Biochemist: How does a binder grip a surface made largely of loops, where exposed backbone needs hydrogen bonds and neighbouring hydrophobic side chains need cover? That is the problem at this site on a YkgJ family cysteine cluster protein from Bacillota.

The target is: MGDLPCKGCKGLCCGPVPISERELRHIKKHIKKMPAKRRDSLKNQQRFLGTCIFFDEANDCCGIHPVRPAICRAFGHHQNLVCFRKPEAASAKTYYPDEKAVGTLSIDFTWKDFG

The starting minibinder, 94 residues long, is: NRKIKRFFKRMAKSALKELKKGEGDEEILRHEALRAIAGYVFGPGYDHASYKYLERLVEERDSSNKELKKKAVKVKKKGNVKEIIELLEILIAQ

Predicted complex (target, then binder):
């Protein structure tokens, strides 16, 4: 997939996304391994209400990039997941999740759930 | 899901406040407002959908609130700030 213009973006595509049990488990493991100083810095950032709890505003990127949910990796290339800054990257294809969701990240699972 | 719908309603209220304030980047504020409208009207997973995709859904599906959905598609396609504010106010009143 082509690169999206995420540098300089304020997390406009980063919002609540459905995640599977496997994805939740991987995120929890990743956060547990994160140095406490880094975790606290990521947790305490000011974000627009609709922006994902893991968006790293200081670095204009996903703060959990290595363990991003599948929908986040597919973002920007489907007609139901359009990037505001590069809308022409979206195809006529519709993204459908491969795994059953157990909840919505940033709504059902917040920083309280990740320690 | 009531929790997700409540979330998009809160998002719509925030977007309305910021648009009426008139401070900051209008394109970003417009984007966040349109995202809240789409998420609230069409449900989760539609907040980043193109207007063409949403328009096709409205045309091809027998659905409740078809008039409201048509308005949401119209403002996502070519809505000015005034039209977006008007729709946000309608949604929040529900």
């Amino acid at each position: 997939m082509g690169d999206l213009p995420c540098k300089g973006c304020k997390g406009l595509c980063c919002g609540p996304v459905p995640i599977s049990e496997r994805e939740l488990r991987h995120i929890k493991k990743h956060i547990k391994k994160m140095p406490a100083k880094r975790r606290d810095s990521l947790k305490n950032q000011q974000r627009f209400l609709g922006t994902c709890i893991f968006f790293d505003e200081a670095n204009d990127c996903c703060g959990i990039h290595p363990v991003r949910p599948a929908i986040c990796r597919a973002f920007g290339h489907h007609q139901n997941l359009v990037c505001f800054r590069k809308p022409e990257a979206a195809s006529a294809k519709t993204y459908y999740p491969d795994e059953k969701a157990v909840g919505t990240l940033s709504i059902d699972f917040t920083w309280k759930d990740f320690g | 899901n009531r929790k997700i719908k409540r979330f998009f309603k809160r998002m719509a209220k925030s977007a309305l406040k910021e648009l009426k304030k008139g401070e900051g980047d209008e394109e970003i504020l417009r984007h966040e407002a349109l995202r809240a409208i789409a998420g609230y009207v069409f449900g989760p997973g539609y907040d980043h959908a193109s207007y063409k995709y949403l328009e096709r859904l409205v045309e091809e599906r027998d659905s409740s609130n078809k008039e409201l959905k048509k308005k949401a598609v119209k403002v996502k396609k070519k809505g000015n700030v005034k039209e977006i504010i008007e729709l946000l106010e309608i949604l929040i009143a529900q």

Structural biologist: Every structure and binding outcome we discuss is computed, not measured. Each variant builds on the running best, and its edits carry forward only if predicted binding improves.

Biochemist: Take I28Y and R35K, in the binder's second helix. Ile28 rests against target Phe48, and Arg35 hydrogen-bonds to the backbone of target Gly50. Do they affect predicted binding at all?

Structural biologist: Yes, they strengthen it, and both carry forward. Tyr28 reaches target Lys10 and Leu12 as well as Phe48, while Lys35 bonds to Leu12's backbone. Binder Asp25 gains a salt bridge with target Lys10. The broader ring plausibly covers more surface, though either edit could be responsible.

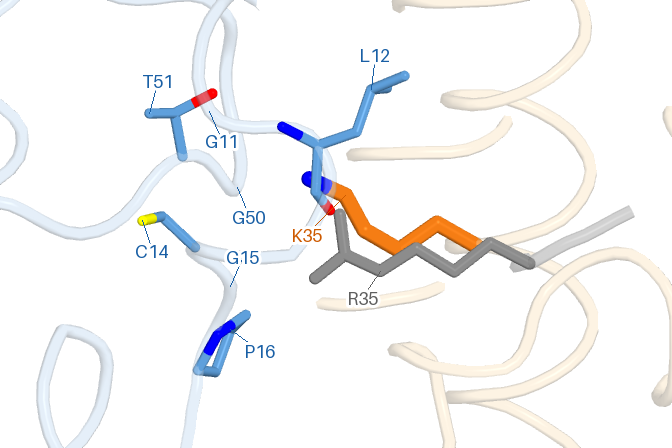
R35K near target Leu12 and Gly50, with the old side chain gray, the new one orange and target residues blue. Here and below, any dashes link polar atoms that lie close in one sampled model; the description keeps to bonds found in a majority of the models.

Biochemist: Binder Lys3 contacts target Ile107 and pairs with Asp108; Gly45 bonds backbone to backbone with target Pro16. Suppose I say K3F with G45V would impair recognition. True?

Structural biologist: True, predicted recognition suffers greatly. No reliable bound arrangement emerges. Phenylalanine cannot form the salt bridge, and valine may distort a loop shaped around glycine.

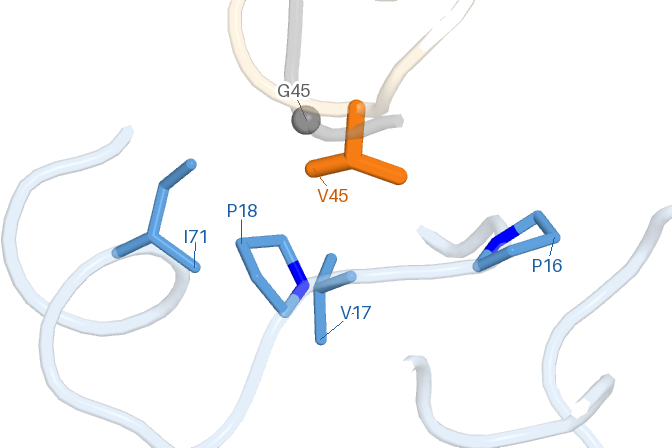
G45V beside target Pro16, Val17 and Pro18.

Biochemist: Phe8 touches target Pro16, Tyr28 covers target Lys10, Leu12 and Phe48, and Ala49 grazes target Asn80 and Val82. After F8L, Y28R and A49S, is this a worse binder than the running best?

Structural biologist: Yes, it is predicted to bind far worse. Leu8 and Ser49 make no lasting contact. Arg28 pairs with target Glu57 but leaves Leu12, suggesting that a new salt bridge need not repay lost packing.

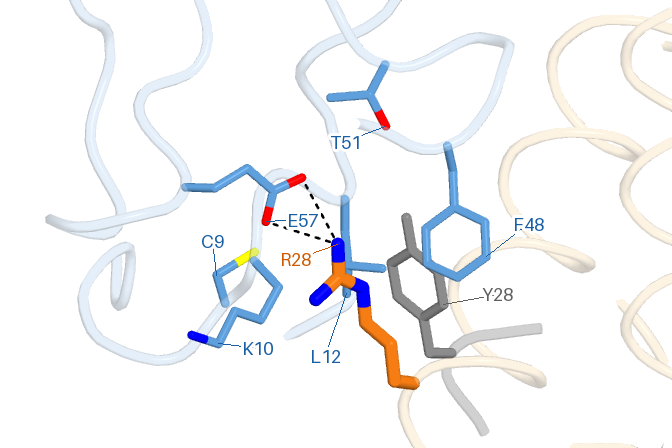
Y28R among target Lys10, Leu12, Phe48 and Glu57.

Biochemist: F8M replaces that ring on target Pro16, and E32L replaces a glutamate lying against target Leu12 and Phe48. Is this variant going to bind worse?

Structural biologist: Yes, worse in the prediction. Leu32 keeps both partners, but Met8 only brushes target Ile107, so leaving Pro16 may be the cost.

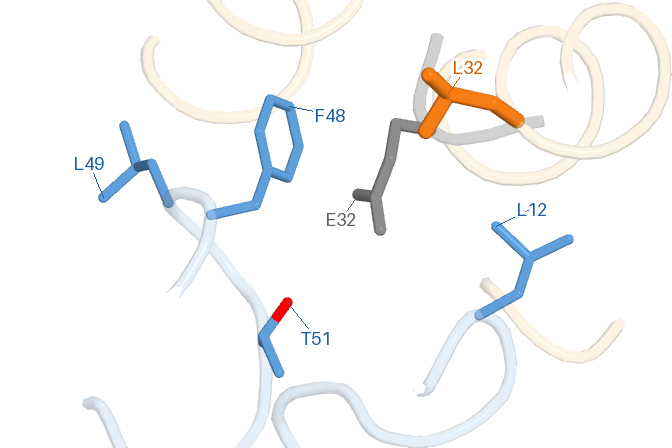
E32L beside target Leu12 and Phe48.

Biochemist: In the binder's loop, Asp47 has no stable partner, while His48 touches target Cys13 and Phe75. Do D47Q and H48N do anything to binding?

Structural biologist: Yes, they strengthen predicted binding and join the running best. Gln47 bonds to target Pro16's backbone. Asn48 retains target Phe75 and makes a backbone-to-backbone bond with Val82. Together these bonds probably anchor the loop.

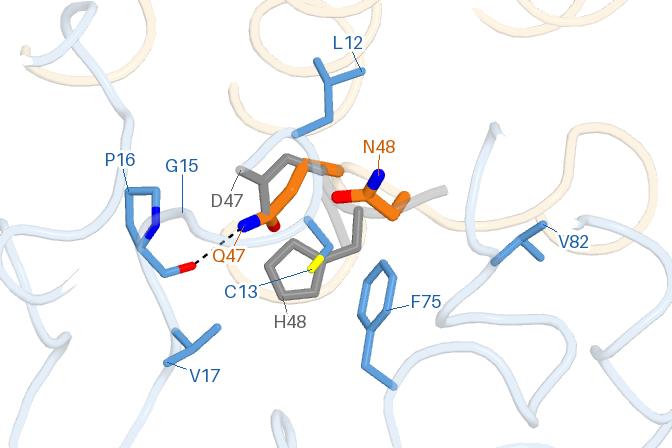
H48N and D47Q near target Pro16, Phe75 and Val82.

Biochemist: Glu32 touches target Leu12 and Phe48, Ala49 now meets target Asn80, and Ser50 bonds to target Gln79's backbone. E32I, A49S and S50P would impair recognition: true?

Structural biologist: True, modelled recognition is impaired. Ile32 keeps only target Phe48, Ser49 makes glancing contacts, and Pro50 has no steady partner. Proline lacks both serine's hydroxyl and its backbone NH, which may explain the lost bonds.

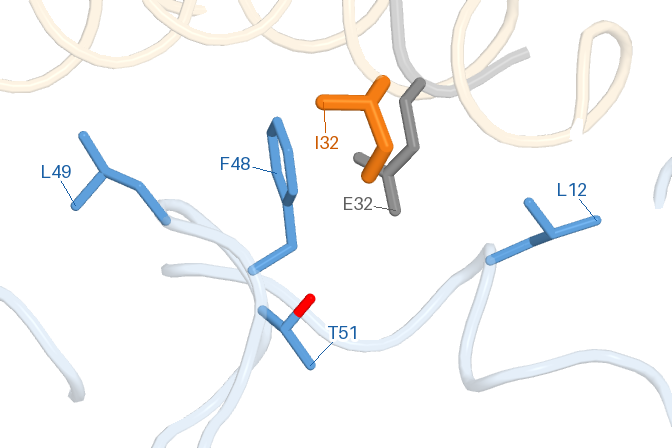
E32I near target Leu12, Phe48 and Leu49.

Biochemist: F8K and A49Q alter the binder residues against target Pro16 and Asn80, respectively. Is the result worse than the running best?

Structural biologist: Yes, predicted binding is far worse, with no convincing placement. Putting a charge where a ring meets proline could be costly, although glutamine may contribute.

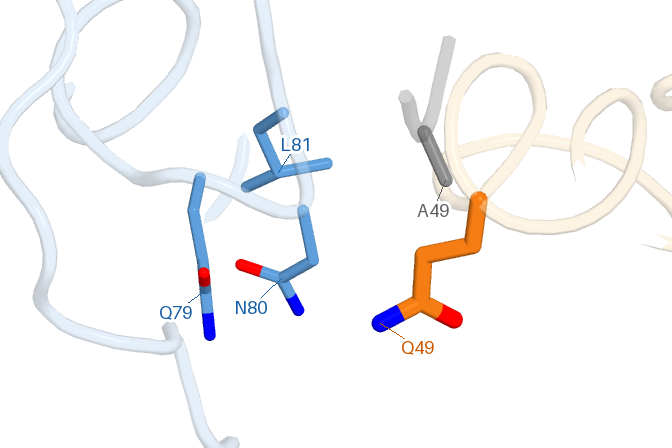
A49Q beside target Gln79, Asn80 and Leu81.

Biochemist: Binder Arg10 leans on target Leu49, and Lys35 bonds to target Leu12's backbone. Will the R10F, K35Y variant bind worse?

Structural biologist: Yes, far worse by prediction. The complex is too uncertain to read contacts from, but tyrosine may fit poorly where slender lysine reaches the backbone.

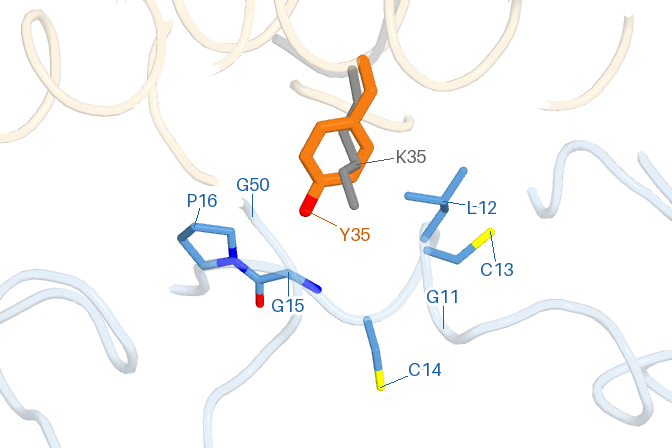
K35Y near target Gly11, Leu12 and Cys14.

Biochemist: Consider R10K, N48K and K52D. Arg10 touches target Leu49, Asn48 engages target Phe75 and Val82, and Lys52 has no regular partner. Does binding change at all?

Structural biologist: Yes, it is predicted to strengthen, and all three carry forward. Lys48 bonds to target Cys13's backbone and lies against Val17, Ile71 and Phe75. Binder Lys10 only skims target Leu49, Asp52 has no steady contact, and Lys35 gains a bond to target Gly11's backbone. A hydrocarbon stem with a hydrogen-bonding tip seems suited to position 48, though that edit isn't isolated.

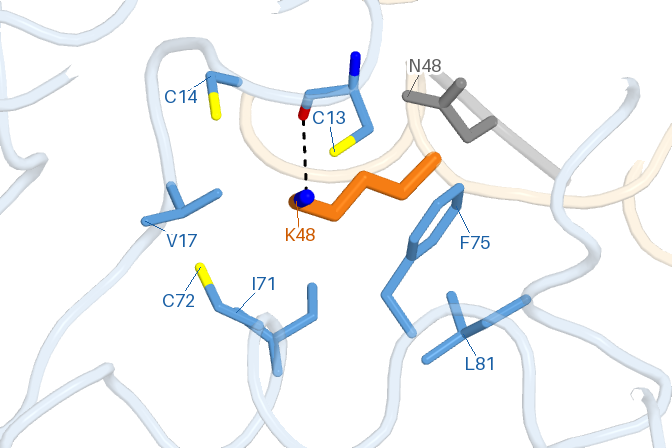
N48K among target Cys13, Val17, Ile71 and Phe75.

Biochemist: Binder Phe7 nestles among target Pro16, Leu49, Gly50 and Ile107, while Pro44 meets target Thr104. Is it true that F7L with P44I would impair recognition?

Structural biologist: True, and severely in the prediction, which finds no dependable complex. Leucine may underfill the ring's space, and losing proline may loosen the loop.

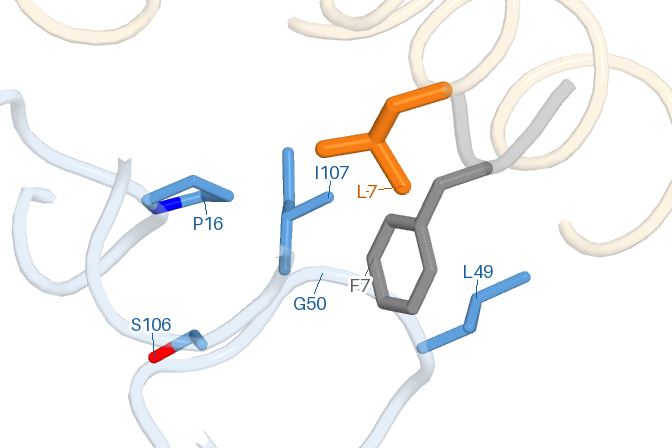
F7L among target Pro16, Leu49, Gly50 and Ile107.

Biochemist: Lys3 holds target Ile107 and Asp108, Ser50 bonds to the backbone of target Gln79 and Asn80, and Tyr53 touches that same Asn80. Do K3N, S50F and Y53H make a worse binder than the running best?

Structural biologist: Yes, a much worse one, as modelled. Asn3 and His53 make only faint contacts, and Phe50 sits against target Phe84 instead. Losing the salt bridge and backbone bonds probably outweighs that packing.

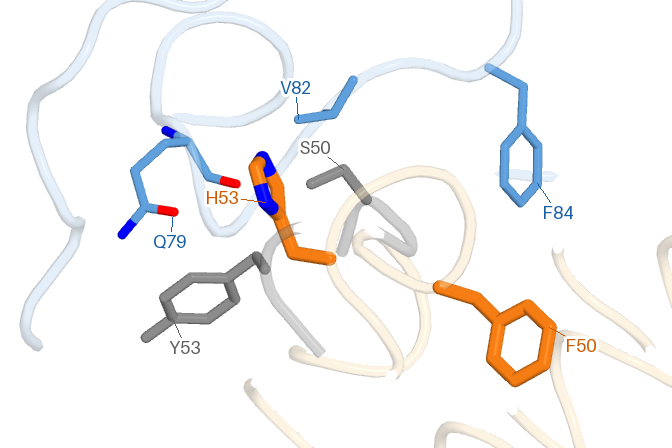
S50F and Y53H near target Gln79, Val82 and Phe84, with the old binder laid onto the new pose.

Biochemist: What about F8M, S50N and R56M? Phe8 covers target Pro16, Ser50 engages target Gln79, Asn80 and Val82, and Arg56 grazes that Gln79. Is this variant going to bind worse?

Structural biologist: Yes, computed binding is far worse. Met8 keeps target Pro16 this time, but Asn50 merely brushes target Val82 and Met56 has no lasting contact. Serine's compact bonding geometry may be hard to replace, even with another polar residue.

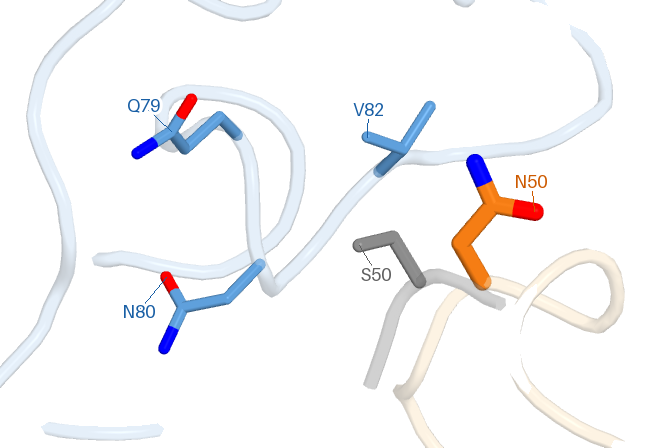
S50N beside target Gln79, Asn80 and Val82.

Biochemist: Tyr28 spans target Lys10, Leu12 and Phe48, and Pro44 rests on target Thr104. Do Y28F and P44I have any effect?

Structural biologist: Yes, they sharply weaken predicted binding. Phe28 keeps the same partners, whereas Ile44 disengages and binder Ile4 also loses target Thr104. That points toward the proline's loss, without excluding a role for tyrosine's hydroxyl.

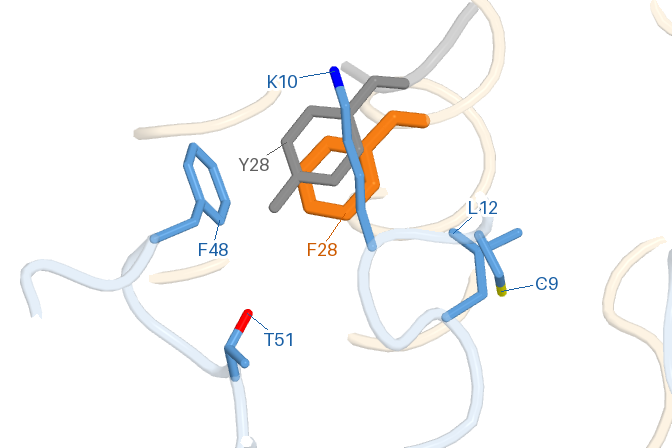
Y28F among target Lys10, Leu12 and Phe48.

Biochemist: Glu32 lies against target Leu12 and Phe48; Lys48 reaches target Cys13, Val17, Ile71 and Phe75. My statement is that E32R with K48P would impair recognition. True?

Structural biologist: True, it is expected to suffer. Arg32 adds bonds to target Leu49 and Thr51, but Pro48 only skims target Gln79, Asn80 and Val82. Binder Gln47 trades target Pro16 for Asn80 and Val82. The loop apparently shifts, and its new bonds fail to compensate.

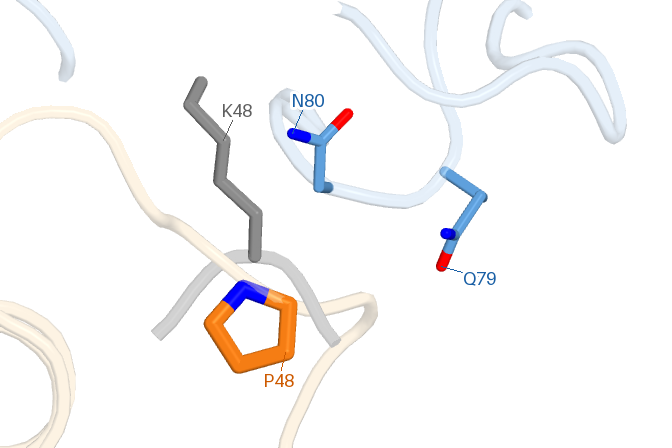
K48P near target Gln79 and Asn80, with the old binder superimposed on the new pose.

Biochemist: Phe7 sits among target Pro16, Leu49, Gly50 and Ile107, Asp25 now just grazes target Lys10, and Pro44 meets target Thr104. After F7V, D25K and P44F, is the binder worse than the running best?

Structural biologist: Yes, far worse in the model, without a trustworthy bound structure. Valine may leave a cavity, Lys25 may repel target Lys10, and the loop again loses proline's rigidity.

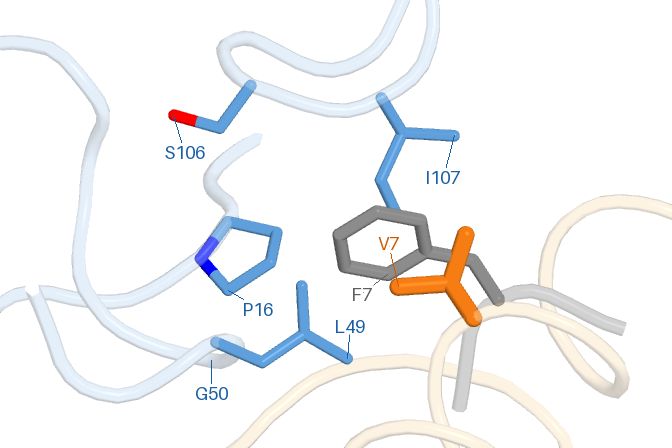
F7V near target Pro16, Leu49 and Ile107.

Biochemist: Binder Lys10 brushes target Leu49, Pro44 touches target Thr104, and Gln47 bonds to target Pro16's backbone. Will the K10F, P44Q, Q47L variant bind worse?

Structural biologist: Yes, predicted binding falls steeply, and no clear docking emerges. Leucine cannot reproduce glutamine's side-chain hydrogen bond, but any of these edits could contribute.

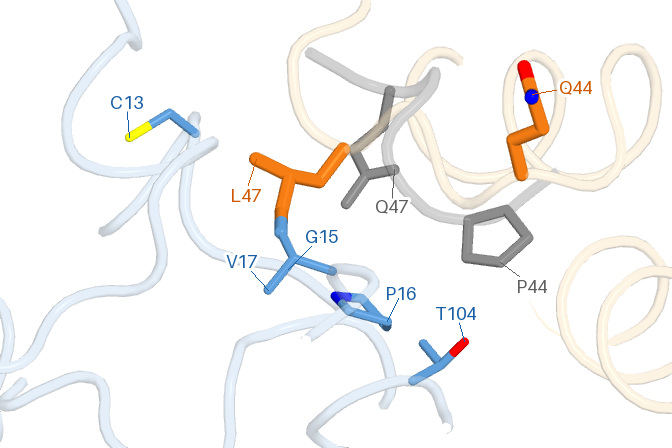
Q47L and P44Q near target Pro16 and Thr104.

Biochemist: Lys3 contacts target Ile107 and Asp108, and Ala49 lightly touches target Asn80 and Leu81. Do K3F and A49R do anything to binding?

Structural biologist: Yes, they greatly weaken it in the prediction. Phe3 finds no steady partner, Arg49 scarcely reaches target Phe84, and binder Ile4 and Phe7 lose target Thr104 and Pro16, respectively. The salt bridge may help seat the first helix.

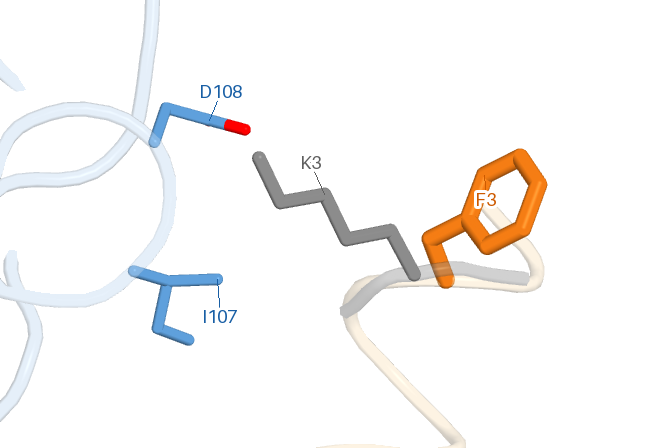
K3F beside target Ile107 and Asp108.

Biochemist: Tyr28 and Glu32 share target Leu12 and Phe48, while Lys48 bonds to target Cys13 beside Val17, Ile71 and Phe75. Y28I, E32Y and K48Y would impair recognition: true or false?

Structural biologist: True, with a large predicted loss. Ile28 touches only target Cys9 and Lys10, Tyr32 meets target Phe48 and Leu49, and Tyr48 contacts target Cys13, Phe75 and Leu81 without the hydrogen bond. Uncovering target Leu12 and losing that bond are plausible causes.

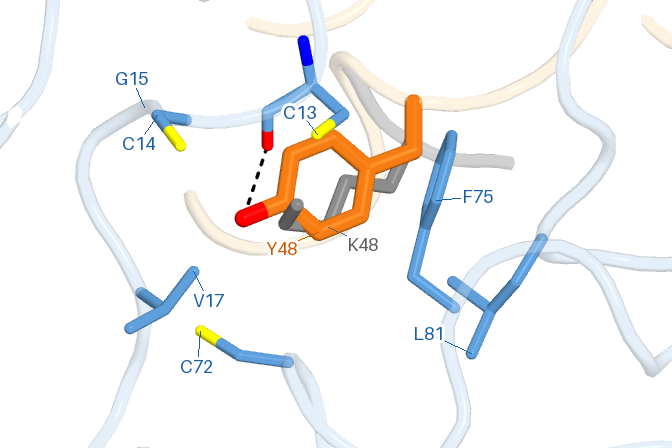
K48Y among target Cys13, Phe75 and Leu81.

Biochemist: Binder Lys10 skims target Leu49, Tyr46 has no stable contact, and Lys48 has that bond to target Cys13 and its surrounding packing. Do K10R, Y46H and K48H leave a worse binder than the running best?

Structural biologist: Yes, it is predicted to bind worse. Contacts at binder positions 10 and 46 are unchanged. His48 touches target Phe75 and Leu81 without bonding to Cys13, although Gln47 picks up a bond there. Binder Lys35 loses its bonds to target Gly11 and Cys14. Histidine may lack lysine's reach.

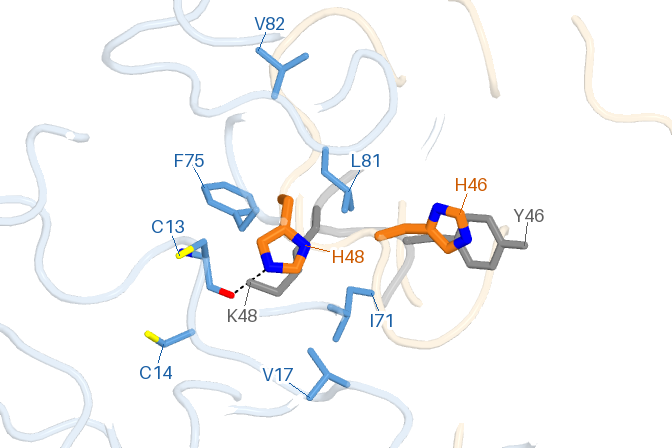
K48H and Y46H with target Cys13, Phe75 and Leu81.

Biochemist: Which design is best overall?

Structural biologist: The one carrying R10K, I28Y, R35K, D47Q, H48K and K52D relative to the start. It is predicted to bind far better than the starting design, with a confidently modelled interface.

Its sequence is: NRKIKRFFKKMAKSALKELKKGEGDEEYLRHEALKAIAGYVFGPGYQKASYDYLERLVEERDSSNKELKKKAVKVKKKGNVKEIIELLEILIAQ

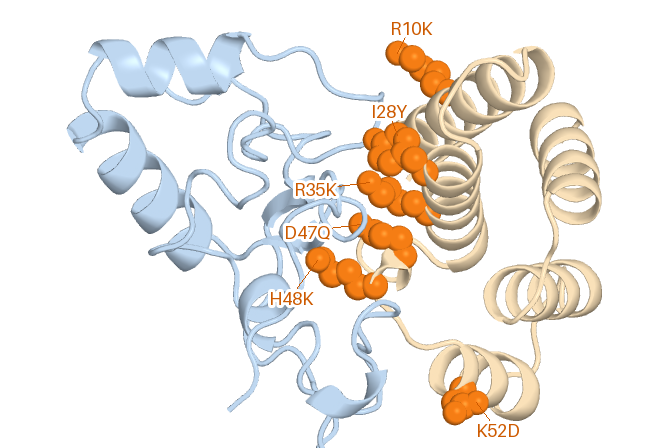
The final complex, with the target pale blue, the binder pale orange and side chains that differ from the start as orange spheres.

Biochemist: So what does this target want from a binder?

Structural biologist: The predictions favor hydrophobic cover combined with hydrogen bonds to exposed backbone. Because the edits come in groups, preferences at single positions remain inferences.

On the binder's first helix, they favor a positive Lys3 beside target Asp108, aliphatic Ile4 against target Thr104 and Ile107, and aromatic Phe7 and Phe8 around target Pro16, with Met11 covering target Leu49. On the second helix, they favor a broad ring such as Tyr28 across target Lys10, Leu12 and Phe48, supported by the binder's His31 and Glu32. A flexible Lys35 donates hydrogen bonds to the backbone of target Gly11 and Cys14.

In the binder's loop, they favor rigid Pro44 against target Thr104, Gly45 and polar Gln47 bonding to target Pro16, and small Ser50 bonding to target Gln79 and Asn80. Long, slender Lys48 runs past target Val17, Ile71 and Phe75 to the backbone of Cys13.

The predictions disfavor variants that replace the binder's rings at 7 or 8, remove the charge at 3 or the proline at 44, enlarge the small residues at 45, 49 or 50, or swap the lysines at 35 or 48 for rings. Extra hydrophobic bulk is a poor bet wherever it displaces a hydrogen bond to the target's backbone.